# Binding the arginine-lined helical face of a sigma factor-like protein: substitutions at a minibinder interface

The surface covered here is mostly helical. It runs along target residues T26 to L37, R118 to L126, V137 to L143 and T169 to E180, with H144 in an adjoining loop. Its chemistry is mixed: V36, L37, V122, L123, L126, V137, L172 and V176 are greasy, Y141 and Y142 add aromatic rings, and R29, R33, R118 and R119 bring positive charge.

The target is a sigma factor-like helix-turn-helix DNA-binding protein from Nocardioides, and the sequence used may be only one domain of it. The structures and binding outcomes below all came from a structure prediction model; none was measured in a laboratory.

Target sequence: MAVIELRTPPPRPQDADAAVDALYRTHWRPLVRLSVLLVGDLGSAERLVEDSFVAMHRHWHRLRDTERAQAYLRTTVVRRCRRSGHGPGRAGIRRVDENGGERKLTDRAVPADAPGSRRDLVLRALQALPETQREVVALRYYLHLSDAEVADTLGIRRRAVDLHLSRGTAALSTAVAEAEALHPAPGPQVR

The binder is a 65-residue minibinder. In the starting model, its helix 1 lay across the greasy and aromatic part of the site, with I4, Y5, Y7, L8, F10, A11 and A12 all in contact. F13 and E18 followed in a loop, E22 to E33 faced R33, P30, Y142 and H144 from helix 2, and helix 3 approached R118 with L52 and E55.

Starting binder sequence: SALIYGYLLFAAFPADGENSEEAKEQMEKSLKEFYKEVEKEGGKLSEEEKKLLEEVMKMYEKLTQ

Modelled complex:
Amino acid sequence: MAVIELRTPPPRPQDADAAVDALYRTHWRPLVRLSVLLVGDLGSAERLVEDSFVAMHRHWHRLRDTERAQAYLRTTVVRRCRRSGHGPGRAGIRRVDENGGERKLTDRAVPADAPGSRRDLVLRALQALPETQREVVALRYYLHLSDAEVADTLGIRRRAVDLHLSRGTAALSTAVAEAEALHPAPGPQVR
Amino acid sequence: SALIYGYLLFAAFPADGENSEEAKEQMEKSLKEFYKEVEKEGGKLSEEEKKLLEEVMKMYEKLTQ
């Protein structure tokens, strides 16, 4: 049984591995991008997705269906992102003054001073959303899941999906518009 | 609003992007939904939507090289 060794993460055992390798090749990148929207950091996102694939692989014998495996991966990624993003998702706003920079006191990094690229602005705006709103927005508008699929992935009622979408969409748009007003379009001078 | 689709593409895709058929399909699907939303809003692109669309098309071209 040939193993497909392209340039990707380490291969897995054979039987389940062909199906799991195909799922990996197909879904790794979209799930990493989803996780970036949820946690705001690429390194964390990659680790969360890798762990999710490990979990799916260990449970493949119960899933035995690529659609079930894909749904399992989505749910698992979201749950792992929730654990990772458990910090001051809603409370951090009230204490962002000065000391919130515990980690930012390093010589180097200044996340608050990061360039006003549209990407950085949107990622920060997503992180400021309540957790469920961020998740619903990403699942609905980035992954293009139906309301029913979002509800199923998050374990909430479909009516709650509509409410979170409305609030999350409005909050995200407002936050990006405000940030762009404070950081006018950059001139052609960057070196 | 239709802007949300573009915002999420910018946030999700790194500047260098990966050249893959999946990435291309993702962007095409988001562009299709963007235009559907514009139609629901009256069919006219706002200036912000035009600018955003131009930036998204640049990303898309990089992916299709």
């Amino acid at each position: 049984m040939a193993v497909i060794e392209l340039r990707t993460p380490p291969p897995r055992p054979q039987d389940a591995d062909a199906a799991v390798d195909a799922l990996y090749r197909t879904h790794w990148r979209p799930l990493v991008r989803l996780s970036v929207l949820l946690v705001g950091d690429l390194g964390s996102a990659e680790r969360l997705v890798e762990d999710s694939f490990v979990a799916m692989h260990r449970h493949w014998h119960r899933l035995r269906d690529t659609e079930r495996a894909q749904a399992y991966l989505r749910t698992t990624v979201v749950r792992r992102c929730r654990r990772s993003g458990h910090g001051p998702g809603r409370a951090g706003i009230r204490r962002v003054d000065e000391n919130g920079g515990e980690r930012k006191l390093t010589d180097r990094a200044v996340p608050a001073d990061a360039p006003g690229s549209r990407r950085d602005l949107v990622l920060r705006a997503l992180q400021a959303l309540p957790e469920t709103q961020r998740e619903v927005v990403a699942l609905r508008y980035y992954l293009h899941l139906s309301d029913a699929e979002v509800a199923d992935t998050l374990g909430i009622r479909r009516r709650a999906v509509d409410l979170h979408l409305s609030r999350g969409t409005a909050a995200l748009s407002t936050a990006v518009a405000e940030a762009e007003a404070l950081h006018p379009a950059p001139g052609p001078q960057v070196r | 609003s239709a802007l949300i689709y573009g915002y999420l593409l910018f946030a999700a895709f790194p500047a260098d992007g990966e050249n893959s058929e999946e990435a291309k399909e993702q962007m095409e699907k988001s562009l299709k939904e963007f235009y559907k939303e514009v139609e629901k809003e009256g069919g006219k692109l706002s200036e912000e939507e035009k600018k955003l669309l131009e930036e998204v098309m640049k990303m898309y071209e990089k992916l299709t090289q």

Each candidate below was compared with the baseline, meaning the best design up to that point.

## A11H

This candidate replaced the small A11, in the middle of helix 1, with histidine. It was predicted to weaken binding severely, so A11 stayed.

In the baseline, A11 touched the target's V122 and L123, and its backbone hydrogen-bonded to R119. With H11, the model found no placement of the binder it could trust, so there are no new contacts to compare. A plausible reason is that the larger, more polar ring did not fit where a methyl group had been.

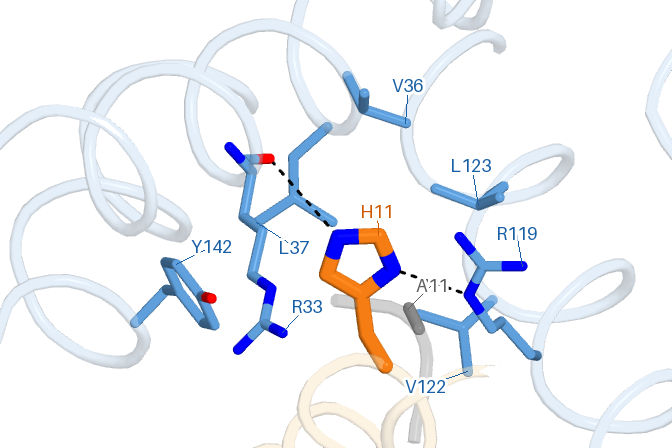
A11H with target residues R33, V36, L37, R119, V122, L123 and Y142; the old side chain is gray, the new one orange and the target's residues blue. Here and below, any dashes link polar atoms that lie close in one sampled model; the description keeps to bonds found in a majority of the models.

## F10I

Here F10, also on helix 1, became isoleucine, trading an aromatic ring for a smaller aliphatic side chain. The candidate was superior by the score, a plain gain, and I10 was carried into the baseline.

F10 had rested against the target's R118 alone. I10 kept that contact and added one with R119. The broader contact with the two arginines may account for the gain, since the nonpolar part of an arginine side chain can pair with an aliphatic one.

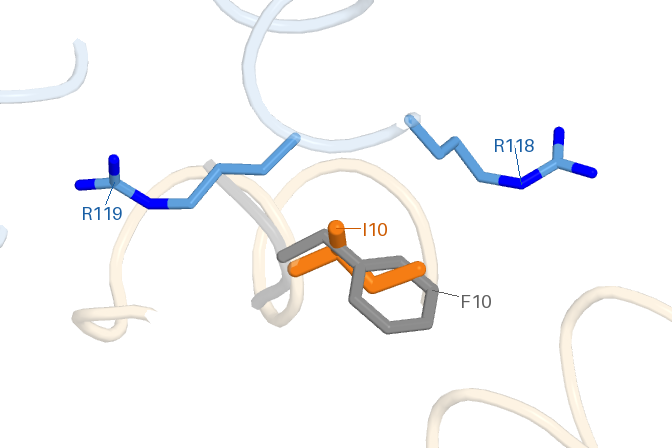
F10I beside target residues R118 and R119.

## A11F

Position 11 came up again, this time with phenylalanine in place of alanine. The substitution was predicted to be very harmful, and the baseline kept A11.

F11 did make contacts, with the target's L37, R119, L123 and Y142, but the backbone hydrogen bond to R119 and the contact with V122 were gone. The whole binder also shifted: I4 lost V137, and L8 lost L37 and L126, while Y7 gained R118. The likely reason is size, with the large ring displacing the helix from its earlier position.

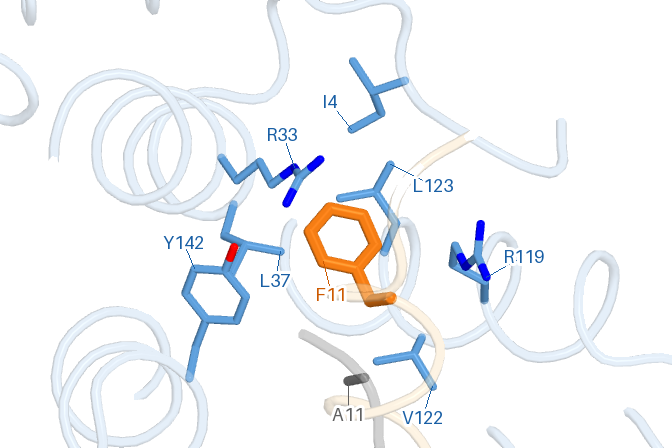
A11F with target residues I4, R33, L37, R119, V122, L123 and Y142.

## Y5K

Y5, near the start of helix 1, was replaced by lysine. By the model, this candidate was far less likely to bind, and it was not adopted.

Y5 had touched the target's Y141 and H144. K5 kept only Y141, and nearby I4 exchanged V137 for S173. Putting a flexible, positively charged chain where an aromatic ring had met Y141 probably cost favorable contact.

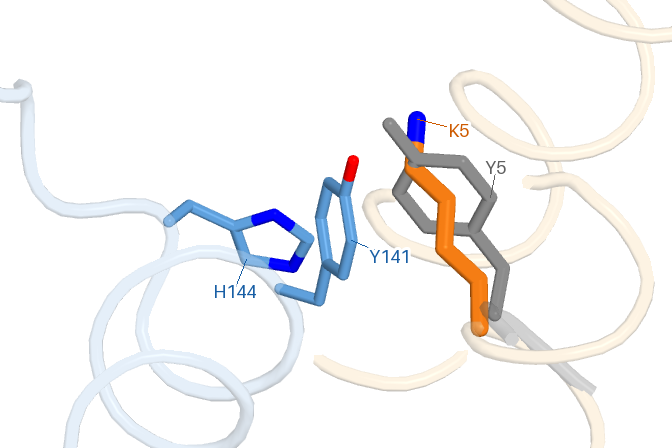
Y5K beside target residues Y141 and H144.

## E18D

In the loop after helix 1, E18 became aspartate, which has the same charge on a shorter side chain. The change was predicted to be harmless, neither gaining nor losing anything notable, and the baseline kept E18.

E18 formed salt bridges with the target's R29 and R33, and D18 formed both as well. The binder's S20 also came into contact with R29. Keeping the negative charge is the simplest explanation for the unchanged result.

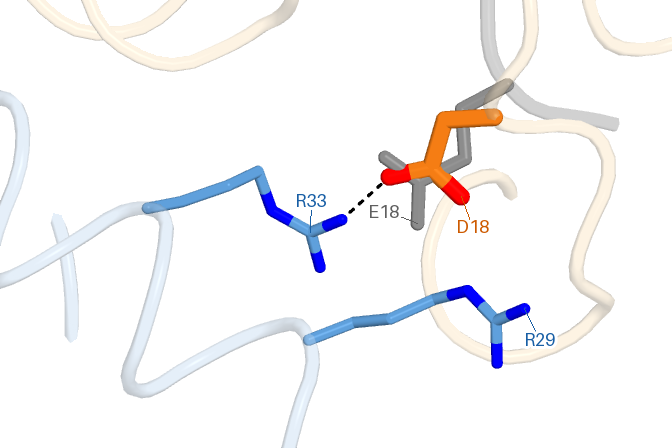
E18D facing target residues R29 and R33.

## I4Q/Y5Q

This candidate changed two neighbors on helix 1, turning both I4 and Y5 into glutamine. It was inferior by the score, and by a wide margin, so neither substitution was kept.

I4 had been set against the target's V137, Y141 and L172, and Y5 against Y141 and H144. Neither glutamine held a steady contact, and the binder moved to a different pose. Polar side chains probably suited this greasy, aromatic patch poorly, though the pair does not show how much each position contributed.

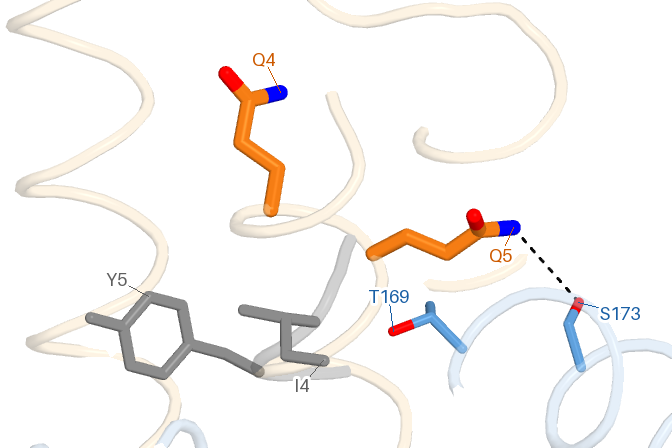
I4Q/Y5Q near target residues T169 and S173, with the old binder laid onto the new pose.

## E55Q

On helix 3, E55 was changed to glutamine, which is similar in size but uncharged. Predicted binding was essentially level with the baseline, which kept E55.

E55 had made a salt bridge with the target's R118. Q55 replaced it with a hydrogen bond to the same residue, and I4 lost its contact with V137. A polar partner for R118 seems to have been enough here, even without the charge.

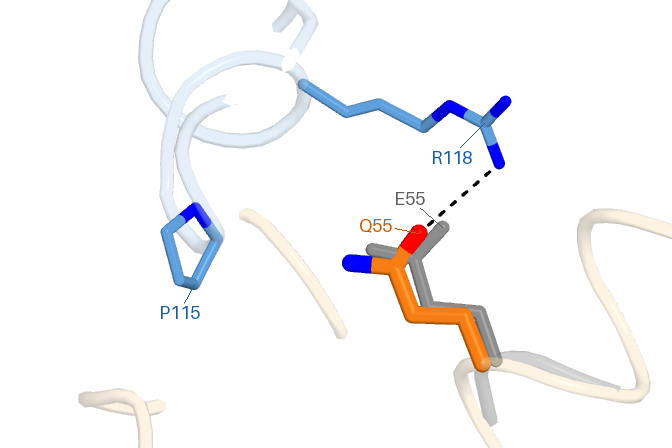
E55Q with target residues P115 and R118.

## F13W/E47Q

Two substitutions were combined: F13, in the loop after helix 1, became tryptophan, and E47, on helix 3, became glutamine. Together they were predicted to impair binding, a plain loss, and both were dropped.

W13 kept what F13 had, contact with the target's R33 and a backbone hydrogen bond to R119. Position 47 had no steady target contact before or after. The differences lay elsewhere, as E22 lost its salt bridge with R33 and I4 lost V137. The larger tryptophan may have disturbed its surroundings, but the pair leaves the cause unsettled.

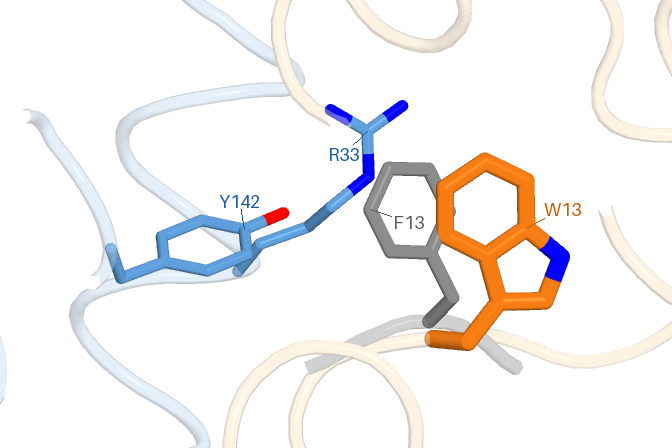
F13W with target residues R33 and Y142.

## A11V

Valine, only modestly larger than alanine, was placed at position 11. The model rated this candidate about as likely to bind as the baseline, and A11 remained.

V11 kept the target's V122 and L123 along with the backbone hydrogen bond to R119, and it added L37. Against that, I4 lost V137. Valine's modest size probably let it stay within the existing fit, in contrast to the histidine and phenylalanine candidates.

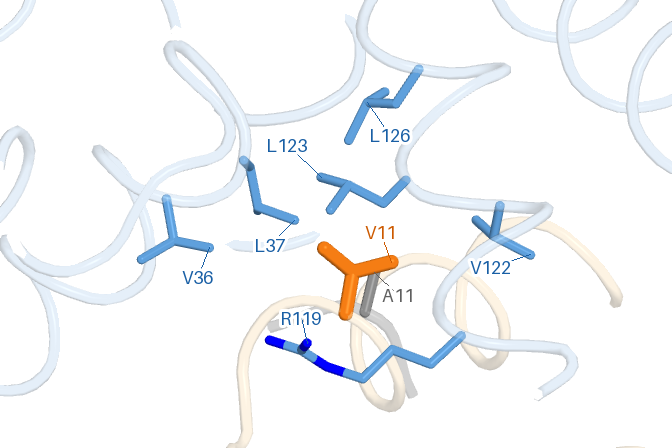
A11V among target residues V36, L37, R119, V122, L123 and L126.

## Y5V

Position 5 was revisited with valine, which is nonpolar but has no ring. The substitution was predicted to be harmless, with no real change from the baseline, and Y5 stayed.

V5 held on to the target's Y141 but not H144, and I4 lost V137. Lysine at this position had also kept only Y141, yet it fared far worse. Valine's lack of charge is therefore a reasonable explanation for the difference.

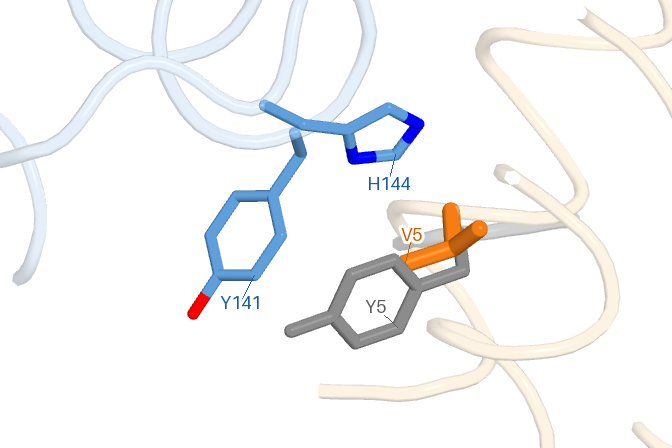
Y5V beside target residues Y141 and H144.

## A12L

A12, the next small residue along helix 1, became leucine. This was predicted to weaken binding greatly, and the baseline kept alanine.

The contacts do not explain so large a drop. L12 touched the target's R33, L37 and Y142, just as A12 had. The only listed loss was I4 against V137, which also occurred in candidates that held level. Crowding by the bulkier side chain is possible, but it remains a guess.

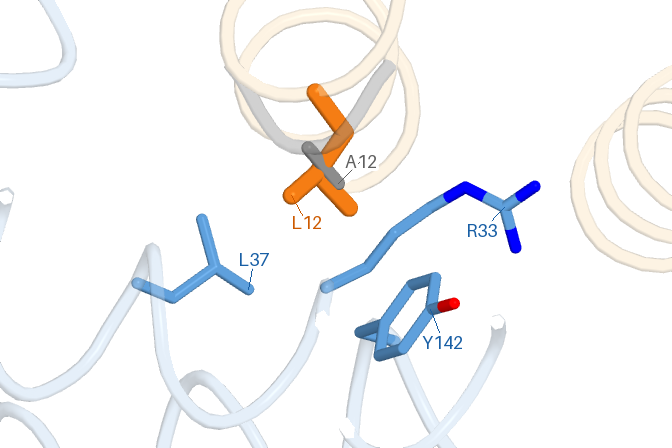
A12L with target residues R33, L37 and Y142.

## E18D/E33A

E18D returned, now joined by E33A on helix 2. The pair was predicted to make no appreciable difference, and neither substitution was adopted.

D18 kept its salt bridge with the target's R33 but not the one with R29. At position 33, alanine left only a marginal contact with H144, where glutamate had rested against it. I4 also lost V137. The pair seems to have been tolerated because an acid still faced R33, although opposing small effects cannot be excluded.

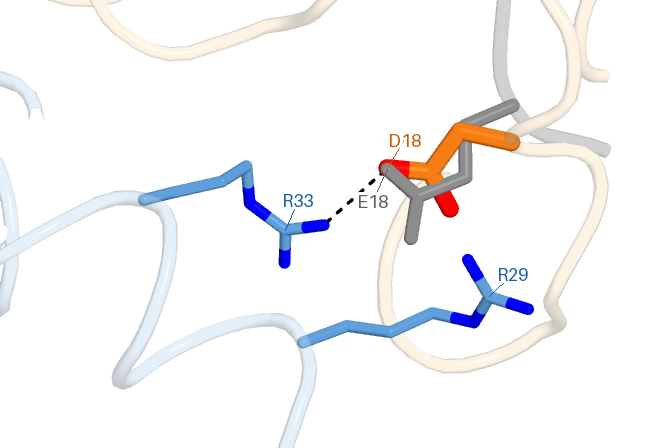
E18D, from the E18D/E33A candidate, facing target residues R29 and R33.

## I4T/F13L

This candidate combined I4T on helix 1 with F13L in the loop. By the model it was much less likely to bind, and the baseline kept both original residues.

T4 retained the target's Y141 but lost V137 and L172. L13 kept both the contact with R33 and the backbone hydrogen bond to R119. E48 gained a salt bridge with R118, which did not rescue the candidate. The smaller, more polar threonine probably gave up useful greasy contact, but F13L was never tested alone and may share the blame.

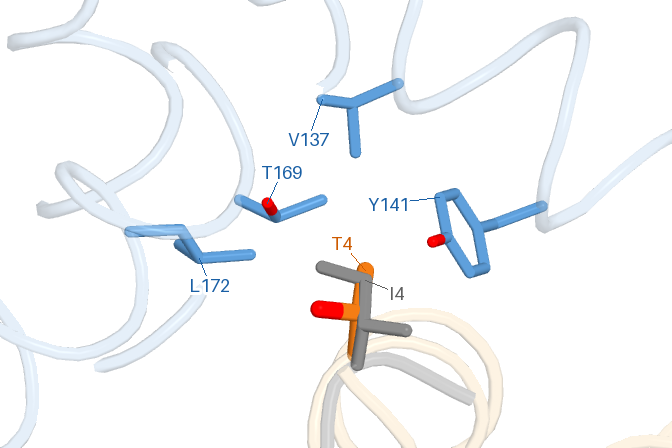
I4T among target residues V137, Y141, T169 and L172.

## Q26H/L52V

Q26 on helix 2 became histidine, while L52 on helix 3 became valine. The pair was predicted to improve binding plainly, and both H26 and V52 joined I10 in the baseline.

H26 reproduced what Q26 had done: its side chain hydrogen-bonded to the backbone of the target's Y142 and also rested against that residue. V52 made a firmer contact with R118 than L52 had, and Y7 gained R118 too, while I4 lost V137. Fuller nonpolar contact around R118 may have helped, but the two substitutions were not separated.

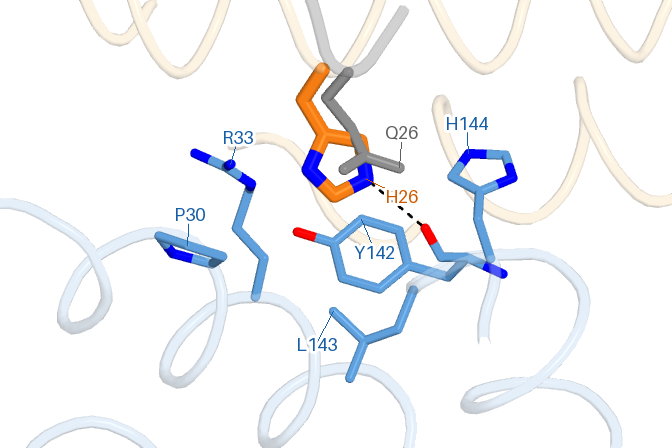
Q26H with target residues P30, R33, Y142, L143 and H144.

## K51E

On helix 3, K51 was changed to glutamate, reversing its charge. The candidate scored level with the baseline, which kept K51.

K51 had made only slight contact with the target's R118, whereas E51 formed a salt bridge with it. That new bridge brought no predicted benefit, perhaps because R118 already had an acidic partner in E55.

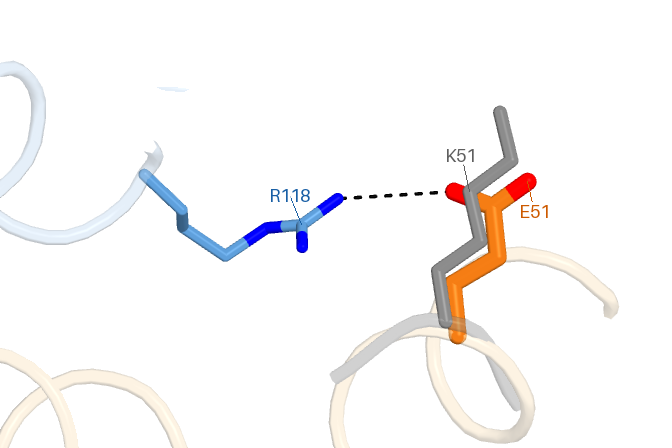
K51E beside target residue R118.

## Y7F/E55P

The substitutions here were Y7F on helix 1 and E55P on helix 3. Together they were predicted to be very harmful, and neither entered the baseline.

F7 kept the target's V122 and V176 and gained L172, but lost R118. P55 still touched R118 without the salt bridge. E48 was also no longer close to the like-charged E180, which should have been a small relief. Proline generally fits poorly inside a helix, so it is a likely contributor, but the loss cannot be assigned to either substitution alone.

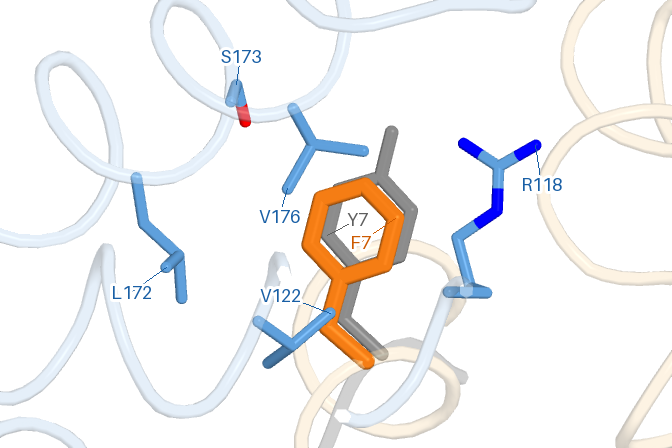
Y7F among target residues R118, V122, L172, S173 and V176.

## The best design

The overall best was the baseline carrying F10I, Q26H and L52V. It was predicted to be far superior to the starting design, with a confidently modelled interface.

Final binder sequence: SALIYGYLLIAAFPADGENSEEAKEHMEKSLKEFYKEVEKEGGKLSEEEKKVLEEVMKMYEKLTQ

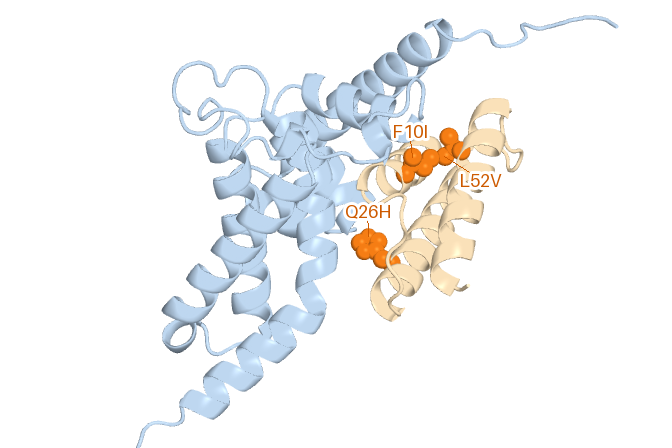
The whole final complex, with the target in pale blue, the binder in pale orange, and the side chains that differ from the start as orange spheres.

## What this target wants from a binder

The predictions favor a first helix that is nonpolar and closely fitted. Position 4 appears to want a greasy side chain such as isoleucine against Y141 and L172; glutamine and threonine both came with large losses, though each had a partner substitution. Position 5 accepted tyrosine or valine, but not lysine. Isoleucine was favored over phenylalanine at position 10, where it met R118 and R119.

Size matters most at positions 11 and 12. Alanine or valine suited position 11, while histidine and phenylalanine did not. Position 12 favored alanine over leucine. Phenylalanine is the safest choice at position 13, since the candidates with tryptophan and leucine both did worse, again alongside other changes.

Around the arginines, the predictions favor acidic or polar partners: glutamate or aspartate at position 18 for R29 and R33, and glutamate or glutamine at position 55 for R118. Proline at 55 is best avoided, though it was tried only together with Y7F. An extra acid at position 51 added nothing. Histidine at 26, reaching the backbone of Y142, and valine at 52, against R118, are favored as a pair, with their separate contributions unknown.